# Fitting a nanobody to a DUF370 protein

An exposed loop rich in asparagine is a demanding surface to bind. Its amides and backbone are already well served by water, so a binder must replace those hydrogen bonds while covering the hydrophobic side chains among them. This site on a DUF370 domain-containing protein from Tissierellia combines such a loop with neighbouring helix and strand residues.

Target sequence: MLIHIGDNISIEEKDIIVILNKKTVDESKINSAYIDYLIKNNYLVNNVDEINTYIISKTRNTKSKNKNKKKDLIKLYVSNISSNSLLKRSKGLDRREKYGQ

Starting nanobody: QVQLQESGGGLVQAGGSLRLSCAVSGSTFSSLFMGWYRQAPGKQREFVASINSAGQPNYRDSVKGRFTISRDNAKNTVYLQMNSLKPEDTAVYYCNALKYTRGGGPRFDNYWGQGTQVTVSS

Structures and outcomes here are computed rather than measured, with each replacement's effect inferred from a prediction of the interface. Numbering runs sequentially along each chain, without an antibody scheme. Every replacement is in the nanobody, and each variant is compared with the parent sequence, the best design so far.

## Phenylalanine 33 to leucine, arginine 102 to lysine

Predicted affinity increases, and this variant becomes the parent sequence. In CDR1, Leu33 still lies against target Leu44 and Asn46 but gives up Val45. In CDR3, Lys102 rests on target Asp36 as arginine did. Hydrogen bonds appear from binder Asn58 to target Lys75 and binder Asn110 to target Asp49, suggesting better seating, though neither replacement can be credited alone.

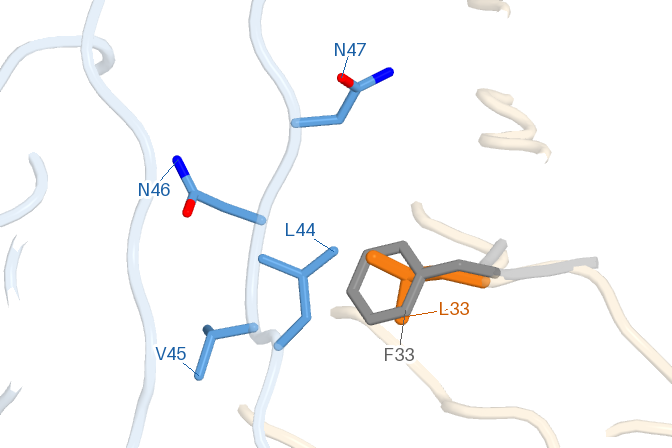
Phenylalanine 33 to leucine near target Leu44, Val45 and Asn46, with the old side chain gray, the new orange and the target blue. The close-ups each come from a single predicted structure, whose polar contacts are dashed; the discussion ignores those that don't recur across predictions.

## Leucine 33 to valine, asparagine 58 to glutamine

This pair is expected to reduce affinity. Val33 trades target Asn46 for Asn42, while the longer Gln58 in CDR2 hydrogen-bonds to target Tyr77 instead of Lys75. The nanobody shifts, breaking framework links to target Asp7 and Asn8, which may outweigh the gains.

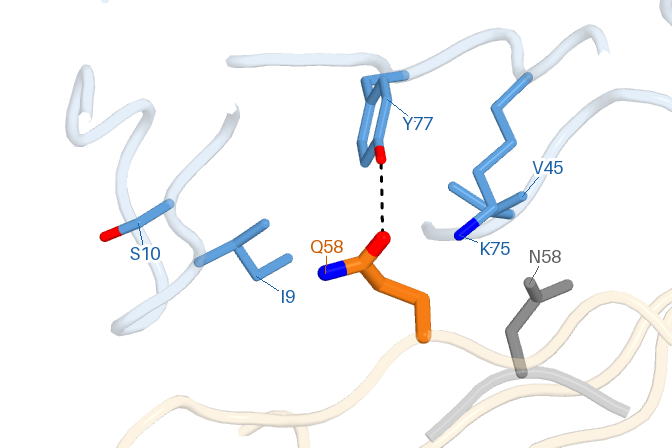
Asparagine 58 to glutamine near target Ile9, Val45, Lys75 and Tyr77.

## Serine 50 to threonine, asparagine 52 to isoleucine

These replacements are predicted to be severely damaging, and no reliable complex emerges. The original CDR2 residues hydrogen-bond to the target backbone, Ser50 at Val45 and Asn52 at Asn42. Isoleucine cannot make that side-chain bond, and threonine's extra methyl may crowd the loop.

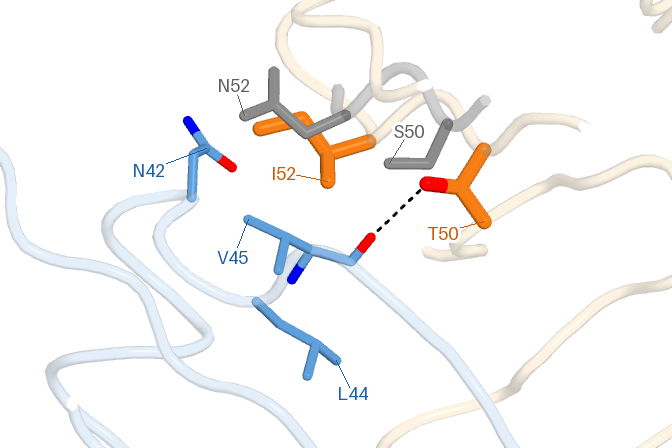
Serine 50 to threonine and asparagine 52 to isoleucine near target Asn42, Leu44 and Val45.

## Serine 50 to isoleucine, tyrosine 100 to histidine

Predicted affinity decreases sharply, with the binding geometry left uncertain. Ile50 lacks the hydroxyl that meets the target backbone. In CDR3, Tyr100 hydrogen-bonds to target Asp36 and covers Ile39, a span the shorter histidine may not manage.

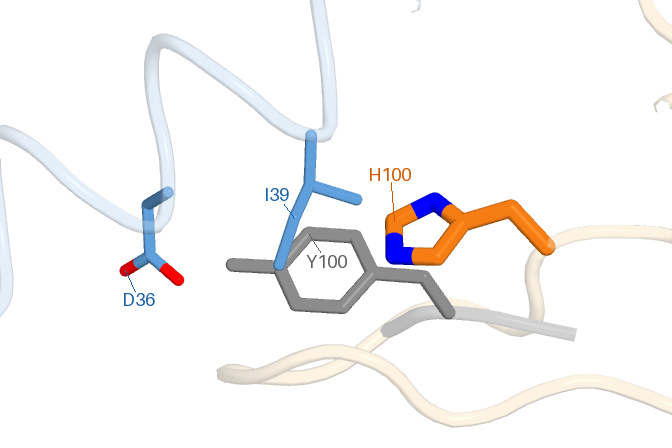
Tyrosine 100 to histidine near target Asp36 and Ile39.

## Leucine 33 to phenylalanine, leucine 98 to glutamine

This combination is predicted to destabilize the complex greatly. Phe33 regains target Val45, and Gln98 in CDR3 adds a hydrogen bond to Asn47, which leucine simply lay against. Yet the bonds to target Lys75 and Asp49 that arrived with the first variant disappear, so local gains may come at the expense of overall fit.

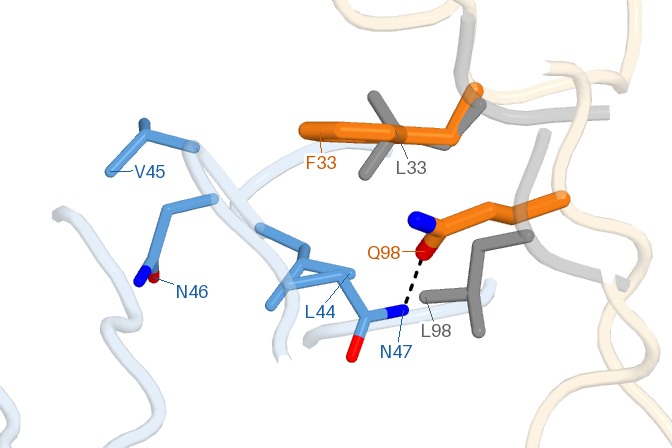
Leucine 33 to phenylalanine and leucine 98 to glutamine near target Leu44 through Asn47.

## Serine 50 to leucine, serine 53 to glycine

A large decrease in affinity is predicted. Leu50 replaces a hydrogen bond to the target backbone with packing against Val45 and Asn46, while Gly53 loses serine's bond to target Asn42. Framework contacts with target Asp7 also go. Hydrophobic contact seems a poor substitute for these hydroxyls.

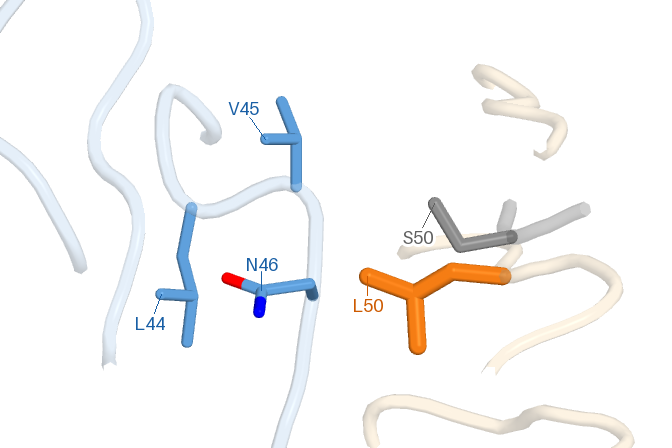
Serine 50 to leucine near target Leu44, Val45 and Asn46.

## Leucine 33 to tyrosine, serine 53 to isoleucine

Together these are expected to reduce affinity substantially. Tyr33 leaves target Leu44 and Asn46 to hydrogen-bond with the backbone of Ile39. Ile53 only grazes target Asn42, where serine formed a hydrogen bond, and binder Ala54 loses that residue too. CDR2's hold on the loop probably suffers.

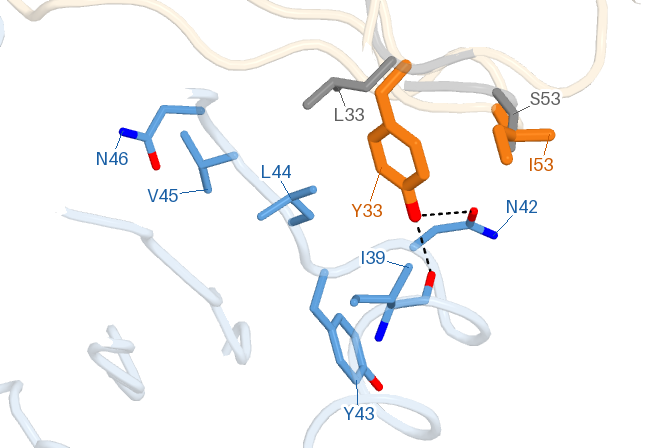
Leucine 33 to tyrosine and serine 53 to isoleucine near target Ile39, Asn42 and Leu44.

## Serine 50 to asparagine, serine 53 to threonine

Predicted affinity falls steeply, and the nanobody finds no convincing placement. Both side chains remain polar, but both are larger. The hydrogen bonds to target Val45 and Asn42 may depend on serine's compactness at one or both positions.

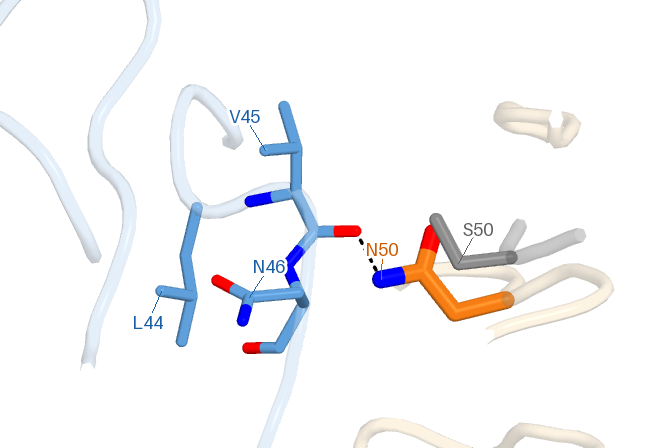
Serine 50 to asparagine near target Leu44, Val45 and Asn46.

## Tyrosine 100 to arginine

This single replacement is predicted to be highly damaging. Arg100 turns tyrosine's hydrogen bond with target Asp36 into a salt bridge and still touches Ile39, but brings its positive charge close to target Lys40. Binder Lys102 also loses Asp36. Repulsion and the missing aromatic ring plausibly cost more than an exposed salt bridge returns.

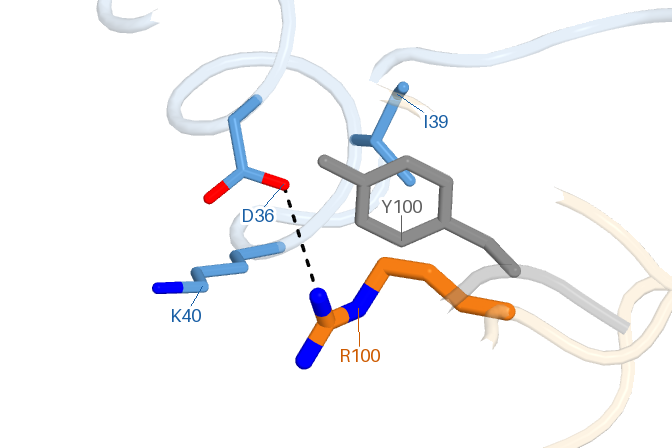
Tyrosine 100 to arginine near target Asp36, Ile39 and Lys40.

## Alanine 54 to glycine, tyrosine 100 to glutamine

Here predicted affinity decreases markedly. Gly54 retains little of alanine's contact with target Asn42. Gln100 keeps the hydrogen bond to target Asp36 but none of the packing on Asp36 and Ile39, which suggests that tyrosine's ring matters, although the glycine may share the blame.

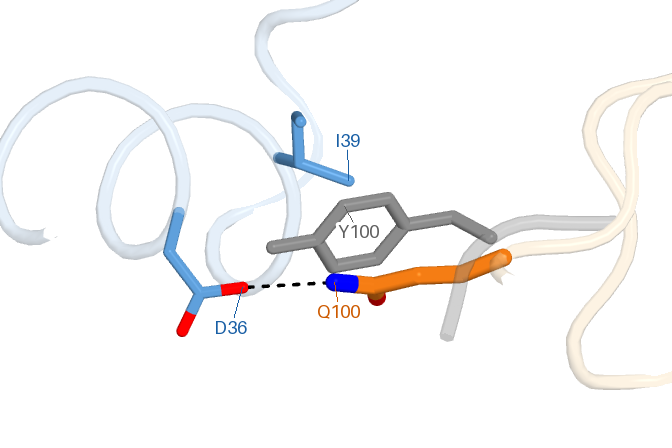
Tyrosine 100 to glutamine near target Asp36 and Ile39.

## Serine 53 to glutamate, asparagine 96 to histidine

The pair is predicted to destabilize the complex severely, leaving no dependable arrangement. Ser53 and the CDR3 residue Asn96 hydrogen-bond to target Asn42 and Asn47, respectively. A long, charged side chain and a ring may simply not fit these close pairings.

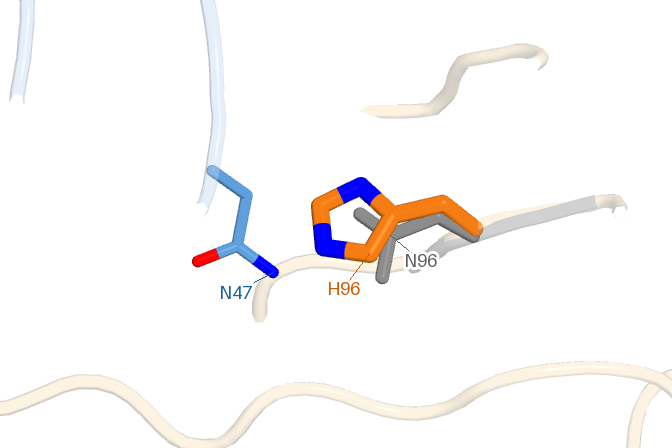
Asparagine 96 to histidine near target Asn47, with the variant overlaid on the earlier design's pose.

## Asparagine 52 to threonine, asparagine 58 to phenylalanine

These replacements are expected to enhance affinity, and both enter the parent sequence. Thr52 hydrogen-bonds to target Asn42 itself rather than its backbone, and the backbone of binder Ala54 now bonds to Asn42 too. Phe58 gives up the hydrogen bond to target Lys75 and lies against Lys75 and Val45. A ring should suit valine and lysine's hydrocarbon stem, but either replacement could supply the gain.

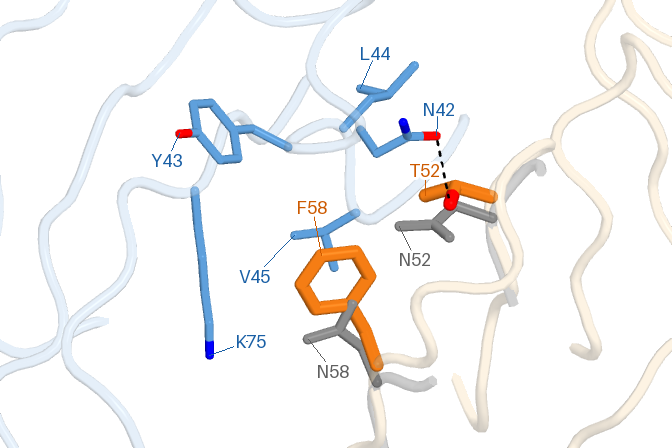
Asparagine 52 to threonine and asparagine 58 to phenylalanine near target Asn42, Val45 and Lys75.

## Proline 106 to leucine

This replacement is predicted to be advantageous and is carried forward. Pro106 in CDR3 touches target Val25, Ser32 and Ile35, whereas leucine keeps only Ile35. The contacts do not explain the gain; a closer hydrophobic fit or a freer backbone is possible.

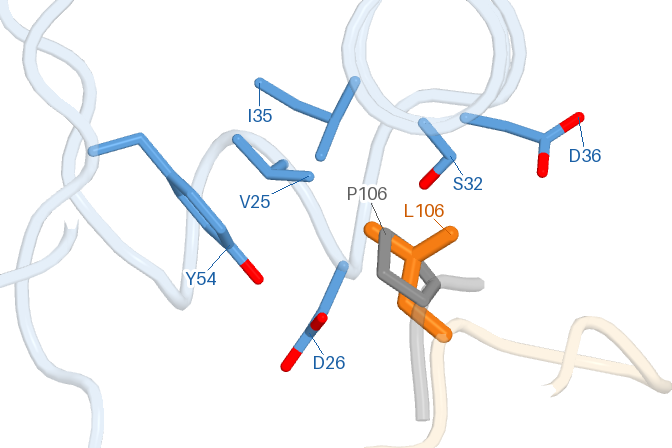
Proline 106 to leucine near target Val25, Ser32 and Ile35.

## Serine 50 to lysine, phenylalanine 58 to leucine

Predicted affinity drops considerably. Lys50 bonds to the target backbone at Leu44 instead of Val45. Leu58 scarcely reaches Val45, where the parent's phenylalanine covers target Tyr43, Val45 and Lys75. New contacts from binder Leu106 apparently cannot offset these changes and the loss of framework links to target Asp7 and Asn8.

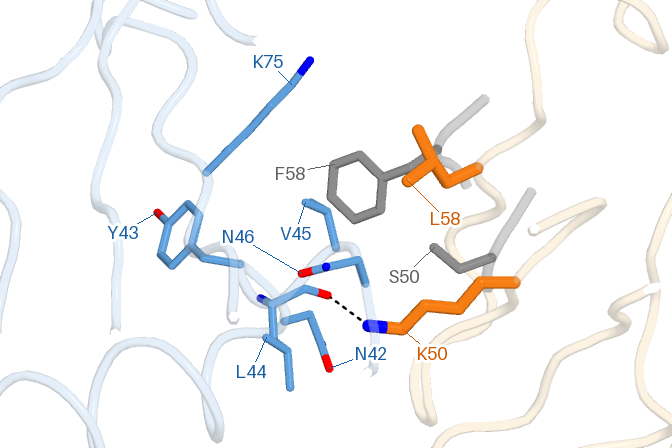
Serine 50 to lysine and phenylalanine 58 to leucine near target Tyr43, Leu44, Val45 and Lys75.

## Asparagine 96 to aspartate

On its own, this replacement is expected to reduce affinity drastically, and no trustworthy complex is modelled. Asn96 packs against target Asn47 and hydrogen-bonds to it. Aspartate has nearly the same shape, so the likely trouble is losing the amide's donor group or burying a charge.

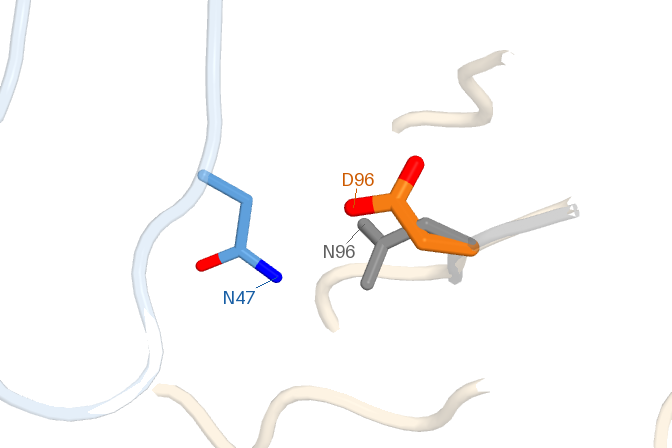
Asparagine 96 to aspartate near target Asn47, with the variant overlaid on the earlier design's pose.

## Leucine 33 to aspartate, leucine 106 to phenylalanine

This variant is predicted to be very damaging, with no clear binding mode. The leucines meet target Leu44 and Ile35, respectively. A carboxylate is a poor partner for the former, and a ring may be too bulky for the latter.

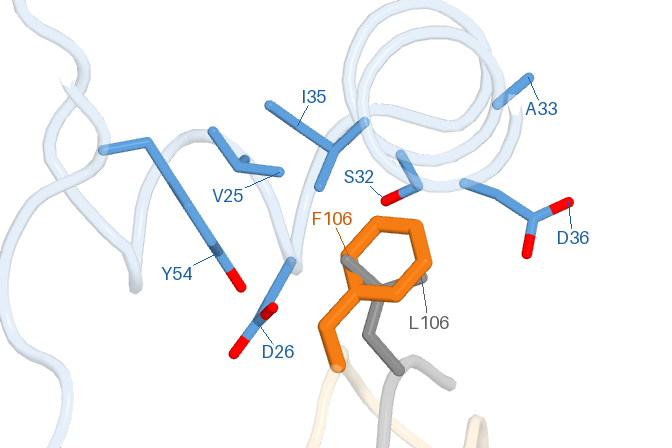
Leucine 106 to phenylalanine near target Val25, Ser32 and Ile35.

## Asparagine 96 to aspartate, tyrosine 100 to proline

Predicted affinity decreases greatly, and the placement is unreliable. Proline lacks the hydroxyl and aromatic ring that engage target Asp36 and Ile39. Asp96 was already sufficient for such a loss, so proline's own effect cannot be read.

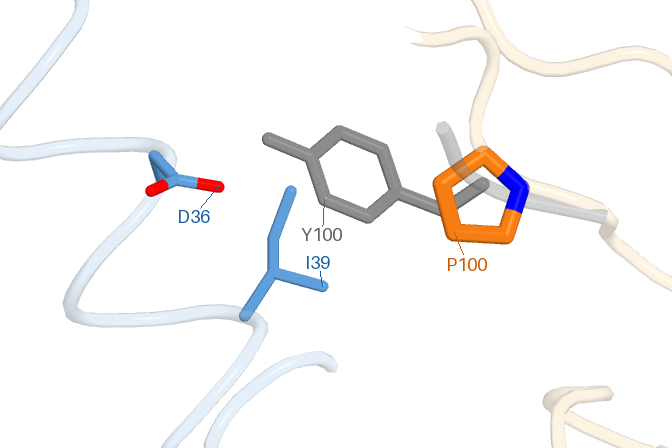
Tyrosine 100 to proline near target Asp36 and Ile39, with the variant overlaid on the earlier design's pose.

## What this target wants

The best design carries Leu33, Thr52, Phe58, Lys102 and Leu106. Its interface is confidently modelled, and its predicted affinity is far higher than the starting nanobody's.

Final nanobody: QVQLQESGGGLVQAGGSLRLSCAVSGSTFSSLLMGWYRQAPGKQREFVASITSAGQPFYRDSVKGRFTISRDNAKNTVYLQMNSLKPEDTAVYYCNALKYTKGGGLRFDNYWGQGTQVTVSS

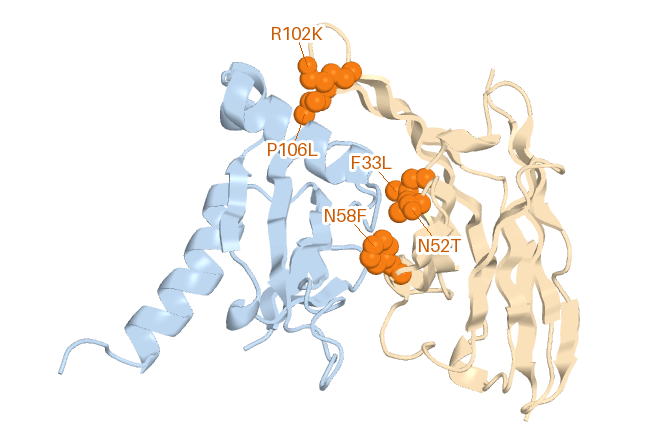
The final complex, with the target pale blue, the nanobody pale orange and the replaced side chains as orange spheres.

The predictions favor compact, neutral hydrogen-bonding groups along the target loop: binder Ser50 at the backbone of Val45, Thr52 and Ser53 at Asn42, and Asn96 at Asn47. Around these they favor hydrophobic cover, with binder Leu33 on target Leu44, Phe58 across Tyr43, Val45 and Lys75, and Leu106 on Ile35. Binder Tyr100 offers both chemistries, a hydroxyl for target Asp36 and a ring for Ile39. Binder Tyr37, Arg45, Glu46 and Phe47 hold the target's Asp7 to Ile9 segment, while Asn110 and Trp112 bond to target Asp49; these were never replaced.

The predictions argue most directly against aspartate at binder position 96 and arginine at 100. They also disfavor enlarging Ser50 or replacing Ser53, though that evidence comes only from paired replacements. A new hydrogen bond or salt bridge is not expected to pay when it displaces contacts that already seat the nanobody.